# A nanobody against the transcriptional regulator WhiB

The nanobody covers a surface of WhiB built from short helices and the loops between them, where aromatic side chains and a proline lie among charged residues and exposed backbone.

Target: MEGWRASAACRNVDPDLFFPVGNGAPALIQAEEAKEICLRCPVREACLDWAMDDARQVTGVWGGLREDERRALKRRLKRRAVGSDRSGGAAAGDRSP

Starting nanobody: QVQLVESGGGSVQAGGSLRLSCAASGNTSSIDIIGWFRQAPGKEREGVAALLIFFDKTYYADSVKGRFTVSLDNAKNTVYLQMNSLKPEDTALYYCAARVNMKGPDWGNLGEYNYWGQGTQVTVSA

Folding the sequences together gives this model.
């Protein structure tokens, strides 16, 4: 095994746990179980950074976050980056010029 | 941004063995599955075997289970398909493919694989 992946706590766990199906309560319960493993993972931050990369489209629980939570986080970070990097073009929020 | 090169194909008599190689280069850290697929003349391409890299988990089609083995050499970024007890029905063009989108453990969906090799021919004579 190579890099940070070799240290991941999810190795030797059934992969299906990290890919809940559906939007109902059973899927959310499964996601919470997967998150508990991620919270004990020594490489959780590297895993989350990998999953947050715009070049990839990942599903399931990675780095302690569900897919929808990562999408929401990406949107919040993108809004702040645009507000910080480009103050012209769109006047929105307190961080725009 | 990922390149895959297959090798190791050839002709062999039924009952023989071959080992295929899939050498990966480029942005290989993004790969979550390396899959082996095959296409016989006049048939649709089908999944043969796969390695789910993050979970170190292998999967096989029922038709090859017990005869084929997938393994990984991390140092060479190379995935192998060891094919034993070959049958004439195993004759096909064999492809390796890489998926970079973590869509779960479902390994057999061709449309989810982003990068494909050119293929290596395996011919098994009776």
């Amino acid at each position: 095994m190579e890099g940070w992946r070799a240290s991941a706590a999810c190795r030797n766990v059934d992969p299906d746990l990290f890919f809940p199906v559906g939007n109902g309560a059973p899927a959310l319960i499964q996601a919470e179980e997967a998150k508990e493993i991620c919270l004990r993972c020594p490489v959780r931050e590297a895993c989350l950074d990998w999953a947050m990369d715009d070049a990839r489209q990942v599903t399931g629980v990675w780095g302690g976050l569900r897919e929808d939570e990562r999408r929401a986080l990406k949107r919040r970070l993108k809004r702040r980056a645009v507000g910080s990097d480009r103050s012209g073009g769109a006047a929105a929020g307190d961080r725009s010029p | 941004q990922v390149q895959l090169v297959e090798s190791g194909g050839g002709s062999v008599q039924a009952g023989g063995s071959l080992r295929l190689s899939c050498a990966a280069s480029g942005n290989t850290s993004s790969i979550d599955i390396i899959g082996w697929f095959r296409q016989a003349p006049g048939k649709e391409r089908e999944g043969v075997a796969a390695l789910l890299i993050f979970f170190d988990k292998t999967y096989y089609a029922d038709s090859v289970k017990g005869r084929f083995t997938v393994s990984l050499d991390n140092a060479k970024n190379t995935v192998y398909l060891q094919m034993n007890s070959l049958k004439p029905e195993d004759t096909a063009l064999y492809y390796c493919a890489a998926r970079v989108n973590m869509k779960g453990p479902d390994w057999g969906n061709l449309g989810e694989y982003n990068y494909w090799g050119q293929g290596t021919q395996v011919t098994v004579s009776a």

The structures and every change in binding described here are computed, not measured. Residues are numbered sequentially along each chain, without an antibody numbering scheme. Each step mutates the baseline, the best nanobody so far, and is judged against it.

## Step 1: F55→W

Binder F55, in CDR2, rests against target C10, P15, F18, F19 and W62. The predicted verdict on tryptophan is stabilizing, and it enters the baseline. It keeps those partners, reaches target R11 and hydrogen-bonds to the backbone of C10 and V13, although binder D56 loses its salt bridge to R11. A broad ring probably suits this largely nonpolar patch.

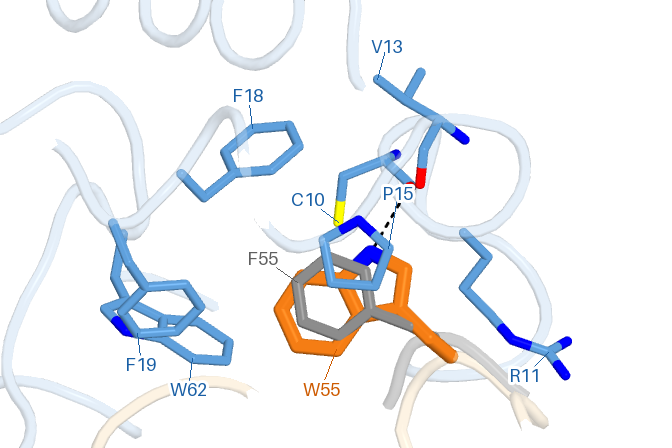
F55→W with target C10, P15, F18, F19 and W62, showing the old side chain in gray, the new in orange and target residues in blue. Only one of the repeated predictions is pictured each time, with dashes for its possible hydrogen bonds; a bond that most other predictions lack is treated as absent in the text.

## Step 2: I53→L

Binder I53, in CDR2, has no lasting contact with WhiB. With leucine, the predicted grip loosens. L53 meets target M1 and R5 and makes a backbone hydrogen bond to R11, while binder F54 loses C10 and R11. The altered branching may unsettle its neighbor.

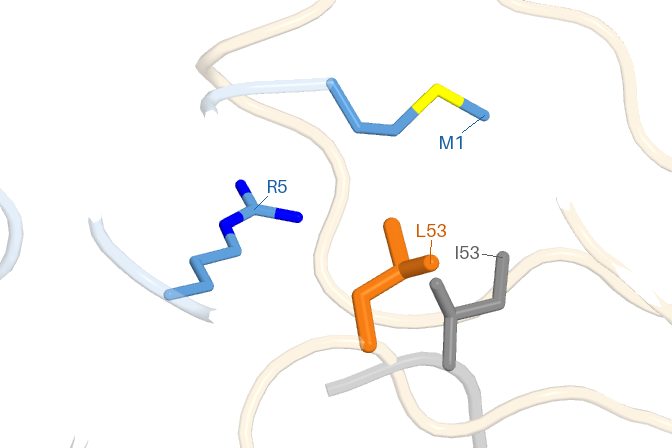
I53→L with target M1 and R5.

## Step 3: G104→I

Binder G104, in CDR3, grazes target F19 and T59. Isoleucine makes the computed hold far looser. No reliable bound arrangement emerges, so there are no contacts to interpret; the loop may need glycine's small size or flexibility.

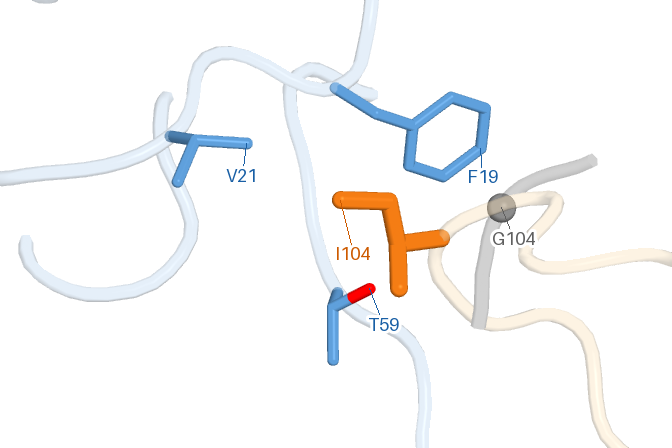
G104→I with target F19, V21 and T59.

## Step 4: S29→D and D56→N

Binder S29, in CDR1, has no steady partner, and D56, in CDR2, only brushes target R11. Together the mutations are predicted to stabilize binding, and both are carried forward. D29 makes backbone hydrogen bonds to target R5 and W50, N56 lies against R11, and binder I53 gains M1, E2 and R11 as F54 loses C10 and R11. The added contacts may explain the gain, but neither mutation can take sole credit.

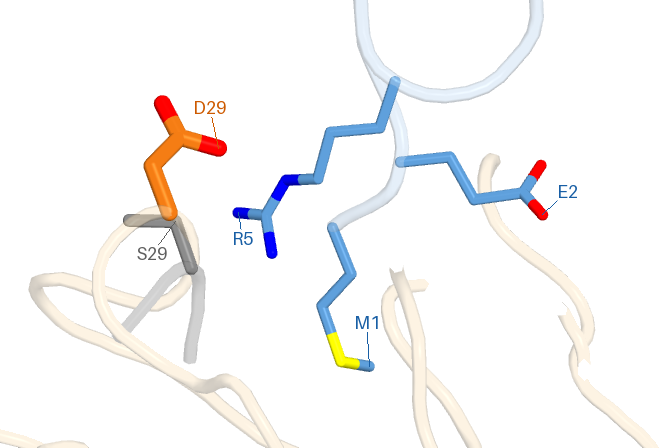
S29→D with target M1, E2 and R5.

## Step 5: W55→L

Binder W55 covers target C10, P15, F18, F19 and W62, with a backbone hydrogen bond to N12. The leucine variant's predicted grip loosens sharply. The complex cannot be modelled with confidence, perhaps because leucine lacks the flat face to span this patch.

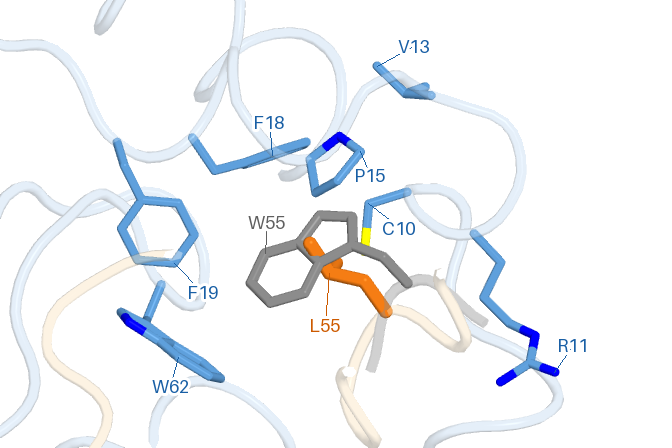
W55→L with target C10, P15, F18, F19 and W62.

## Step 6: W55→L and N101→Y

Binder W55 sits on the same patch, while N101, in CDR3, hydrogen-bonds to the backbone of target Q57. The pair's computed hold is much looser. Again no dependable complex appears. W55→L does this alone, so tyrosine's own effect is unknown.

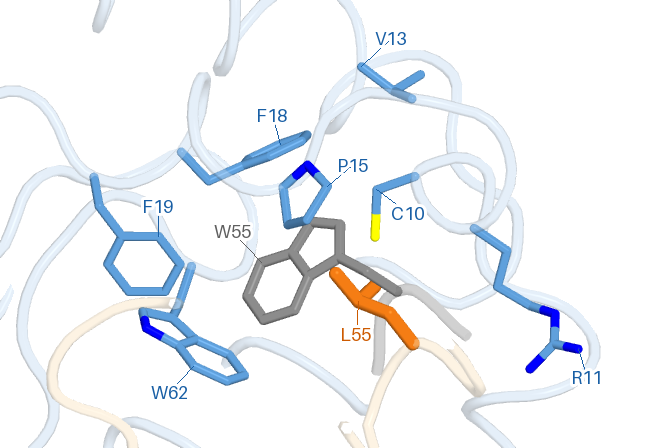
W55→L with target C10, P15, F18, F19 and W62.

## Step 7: D29→M and N101→L

Binder D29 makes backbone hydrogen bonds to target R5 and W50, and N101 bonds to Q57. The predicted verdict is neutral, and the baseline stands. M29 keeps the W50 bond and lies along target E2, G3 and W4, while L101 leans on Q57. New packing may offset the lost hydrogen bonds.

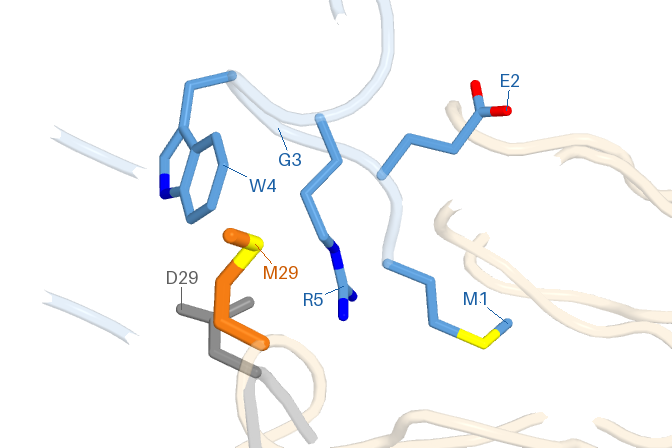
D29→M with target E2, G3, W4 and R5.

## Step 8: W55→F and N101→S

Binder W55 spans the patch around target F18, and N101 bonds to Q57. The modelled grip neither tightens nor loosens appreciably, so neither mutation is kept. F55 retains tryptophan's partners; S101 scarcely reaches Q57, but binder K103 gains a hydrogen bond to it. Either ring seems workable here, though the paired mutation could mask a difference.

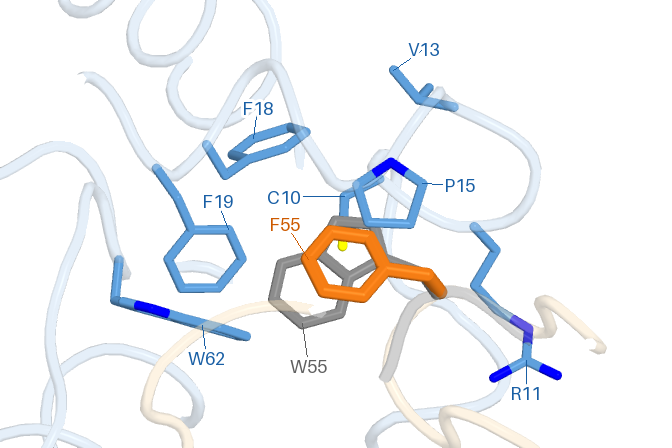
W55→F with target C10, P15, F18, F19 and W62.

## Step 9: F54→L

Binder F54, in CDR2, presses against target W4, R5, W50 and W62. With leucine the predicted hold is far tighter, and this becomes the baseline. L54 gives up W50 but gains C10 and a backbone hydrogen bond to R11. Binder D29 and D32 now form salt bridges with target R5, and binder M102 trades F19 for W50. The smaller side chain probably lets the surrounding loops settle into a better fit.

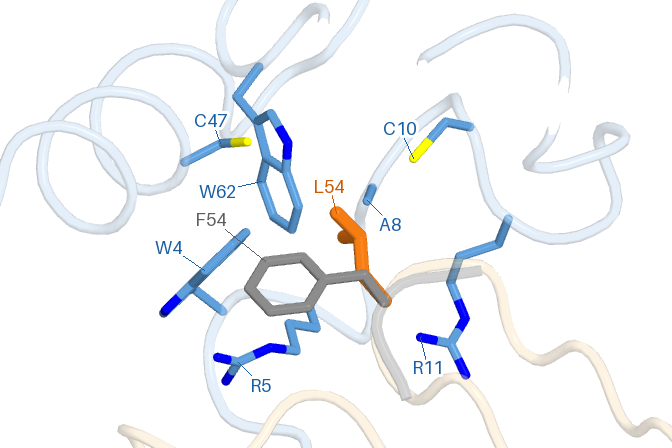
F54→L with target W4, R5, C10, R11 and W62.

## Step 10: I53→L and N56→T

Binder I53 touches target M1, E2, R5 and R11; N56 lies against R11 and hydrogen-bonds to N12. The combination is computed to be destabilizing. L53 loses E2 and R5, T56 loses the N12 bond, and binder D32's salt bridge disappears. Leucine's earlier showing makes it a suspect, but threonine may contribute.

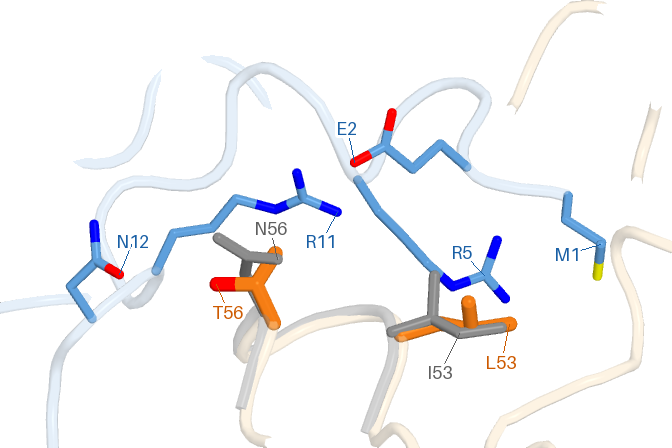
I53→L and N56→T with target M1, E2, R5, R11 and N12.

## Step 11: W55→L

Binder W55, now beside L54, still covers its patch and bonds to target N12. With leucine, the predicted grip slackens greatly. L55 retains target C10, P15, F18 and W62 but loses F19 and the N12 bond, and binder P105 leaves target D16. Hydrophobicity without a ring appears insufficient.

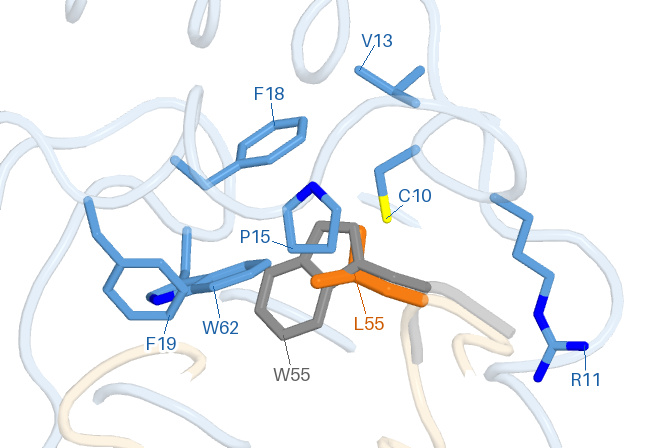
W55→L with target C10, P15, F18, F19 and W62.

## Step 12: S30→I

Binder S30, in CDR1, skims target W50 and R56. Isoleucine gives a looser computed hold. It engages them no more closely, and binder M102 shifts from target W50 to F19. A nonpolar group may be poorly suited to this edge.

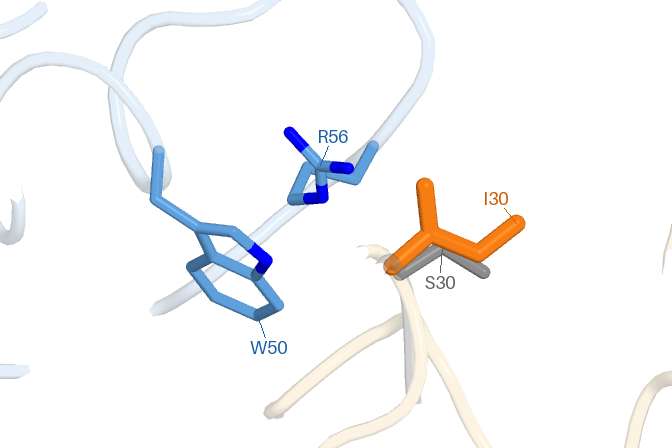
S30→I with target W50 and R56.

## Step 13: S30→P

Proline replaces the same serine at the fringe of target W50 and R56. The predicted verdict is destabilizing. P30 remains marginal, while binder D32 loses target R5 and W50, and binder N56 loses its N12 bond. Proline's constrained backbone may displace CDR1.

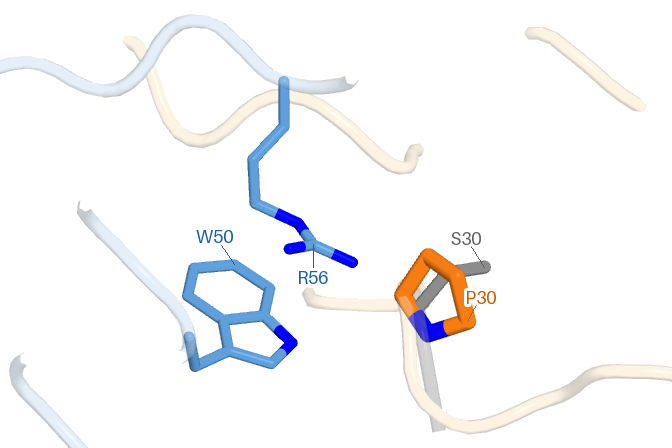
S30→P with target W50 and R56.

## Step 14: D29→L

Binder D29 now has a salt bridge to target R5 as well as its backbone bonds to R5 and W50. The leucine variant's modelled grip loosens. L29 touches M1 and keeps the R5 backbone bond, but the salt bridge and W50 bond go, and binder M102 loses several contacts. The charge probably matters more here than in step 7, when no bridge existed.

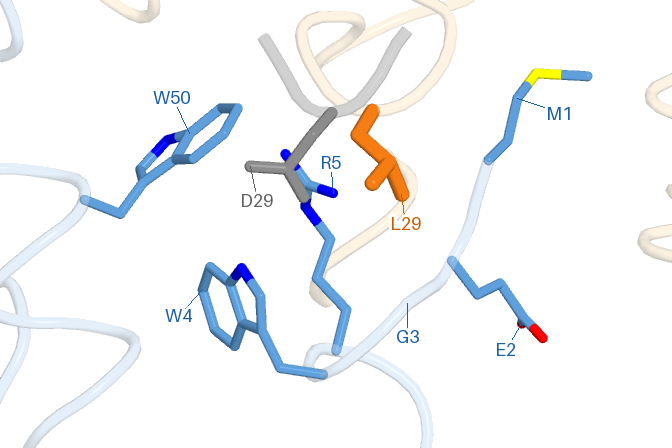
D29→L with target M1, R5 and W50.

## Step 15: S30→N

Binder S30 makes only glancing contact with target W50 and R56. With asparagine the predicted hold is about the same, and serine stays. N30 hydrogen-bonds to R56, perhaps too near solvent to add much. Polar side chains seem better tolerated here than nonpolar ones.

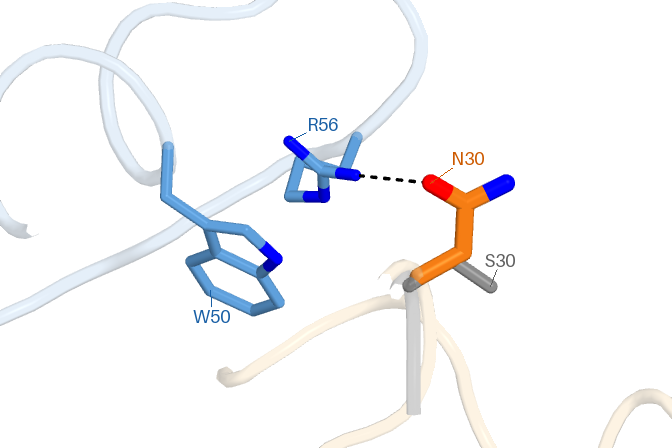
S30→N with target W50 and R56.

## Step 16: G104→S and P105→D

Binder G104 brushes target F19 and T59, and P105 rests on D16 and F19. The pair is predicted to be strongly destabilizing. S104 hardly meets T59, while D105 loses proline's packing and puts a negative charge near target D16. Repulsion is a plausible cause, but glycine's loss may share the blame.

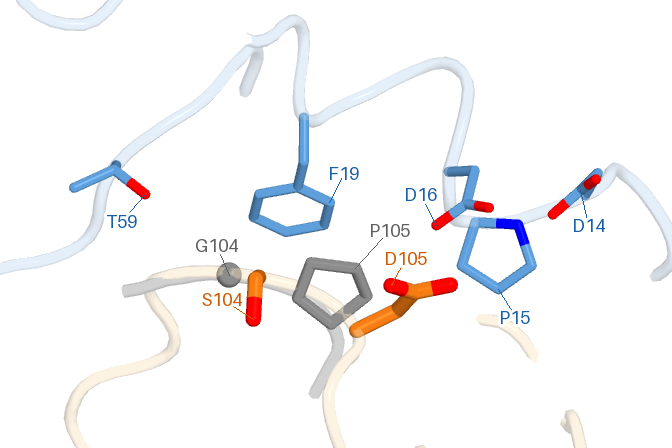
G104→S and P105→D with target D16, F19 and T59.

## Step 17: G104→W

Binder G104 lies just within reach of target F19 and T59. With tryptophan, the computed grip loosens. The ring only grazes T59, binder M102 loses target W50 and its Q57 backbone bond, and binder D32's salt bridge breaks. The substitution probably disturbs CDR3 with little in return.

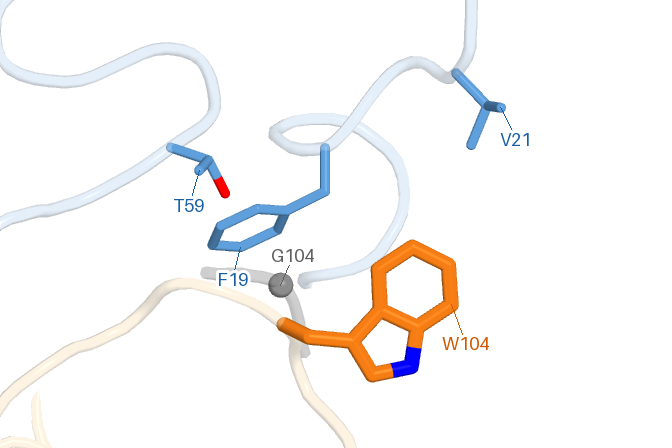
G104→W with target F19, V21 and T59.

## Step 18: N101→L and G104→Y

Binder N101 touches and hydrogen-bonds to target Q57, while G104 skirts F19 and T59. The predicted hold is looser. L101 moves to target R56, and Y104 lies against D16 and F19, hydrogen-bonding to D16. These gains apparently fail to repay losses that include binder D32's salt bridge and M102's bond to Q57, though the mutations' effects cannot be separated.

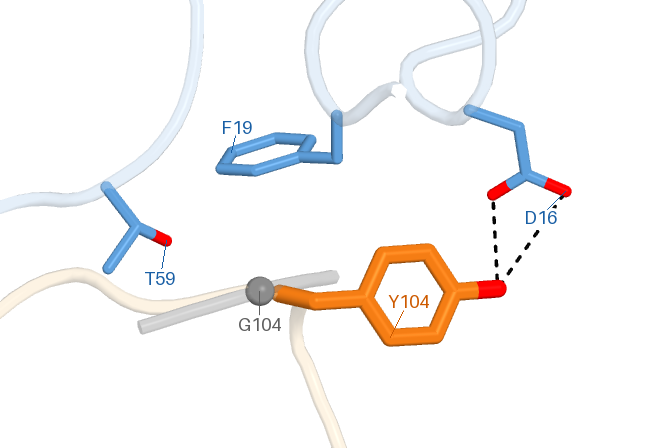
G104→Y with target D16, F19 and T59.

## Step 19: G104→I

Isoleucine again replaces binder G104 beside target F19 and T59, this time on the baseline containing L54. The computed verdict is destabilizing, less severely than in step 3. I104 scarcely engages either residue, and binder M102 and D32 suffer the same losses as with tryptophan, suggesting that the loop's shape depends on glycine.

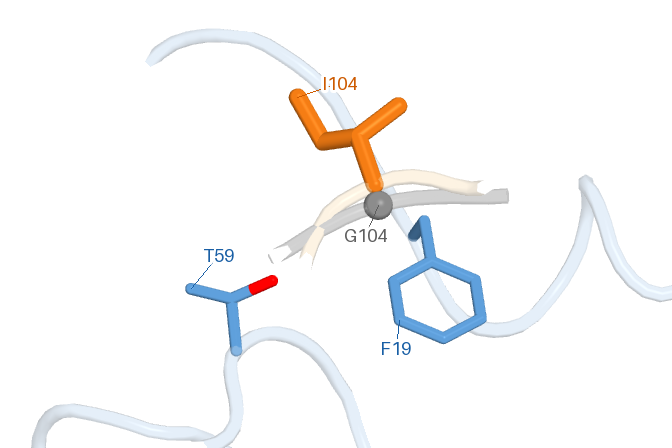
G104→I with target F19 and T59.

## The resulting design

The best design comes from step 9 and carries S29→D, F54→L, F55→W and D56→N. Its interface is modelled with confidence, and its predicted binding is far better than the starting nanobody's.

Final nanobody: QVQLVESGGGSVQAGGSLRLSCAASGNTDSIDIIGWFRQAPGKEREGVAALLILWNKTYYADSVKGRFTVSLDNAKNTVYLQMNSLKPEDTALYYCAARVNMKGPDWGNLGEYNYWGQGTQVTVSA

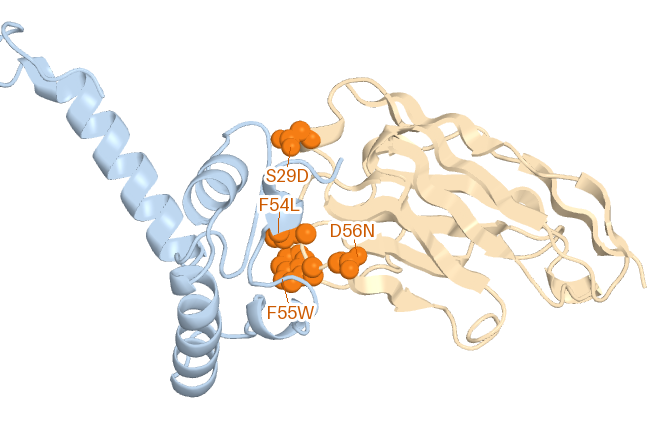
The final complex, with WhiB in pale blue, the nanobody in pale orange and side chains that differ from the start as orange spheres.

## What WhiB asks of a binder

In CDR2, the predictions favor an aromatic ring at binder position 55, over target C10, P15, F18, F19 and W62. Tryptophan is the best supported, phenylalanine appears workable, and leucine is very costly. Position 54 has the opposite preference, with leucine outperforming phenylalanine beside target W4, R5 and W62. Isoleucine is preferred to leucine at 53, and asparagine at 56 supplies a hydrogen bond to target N12.

In CDR1, the predictions favor aspartates at binder 29 and 32 facing target R5, and a small polar residue at 30 rather than isoleucine or proline. In CDR3, binder M102 lies against target W50 and W62 and bonds to the backbone of Q57 and T59, while position 101 seems more tolerant. The models favor keeping G104 and P105, and avoiding both bulk at 104 and a negative charge near target D16.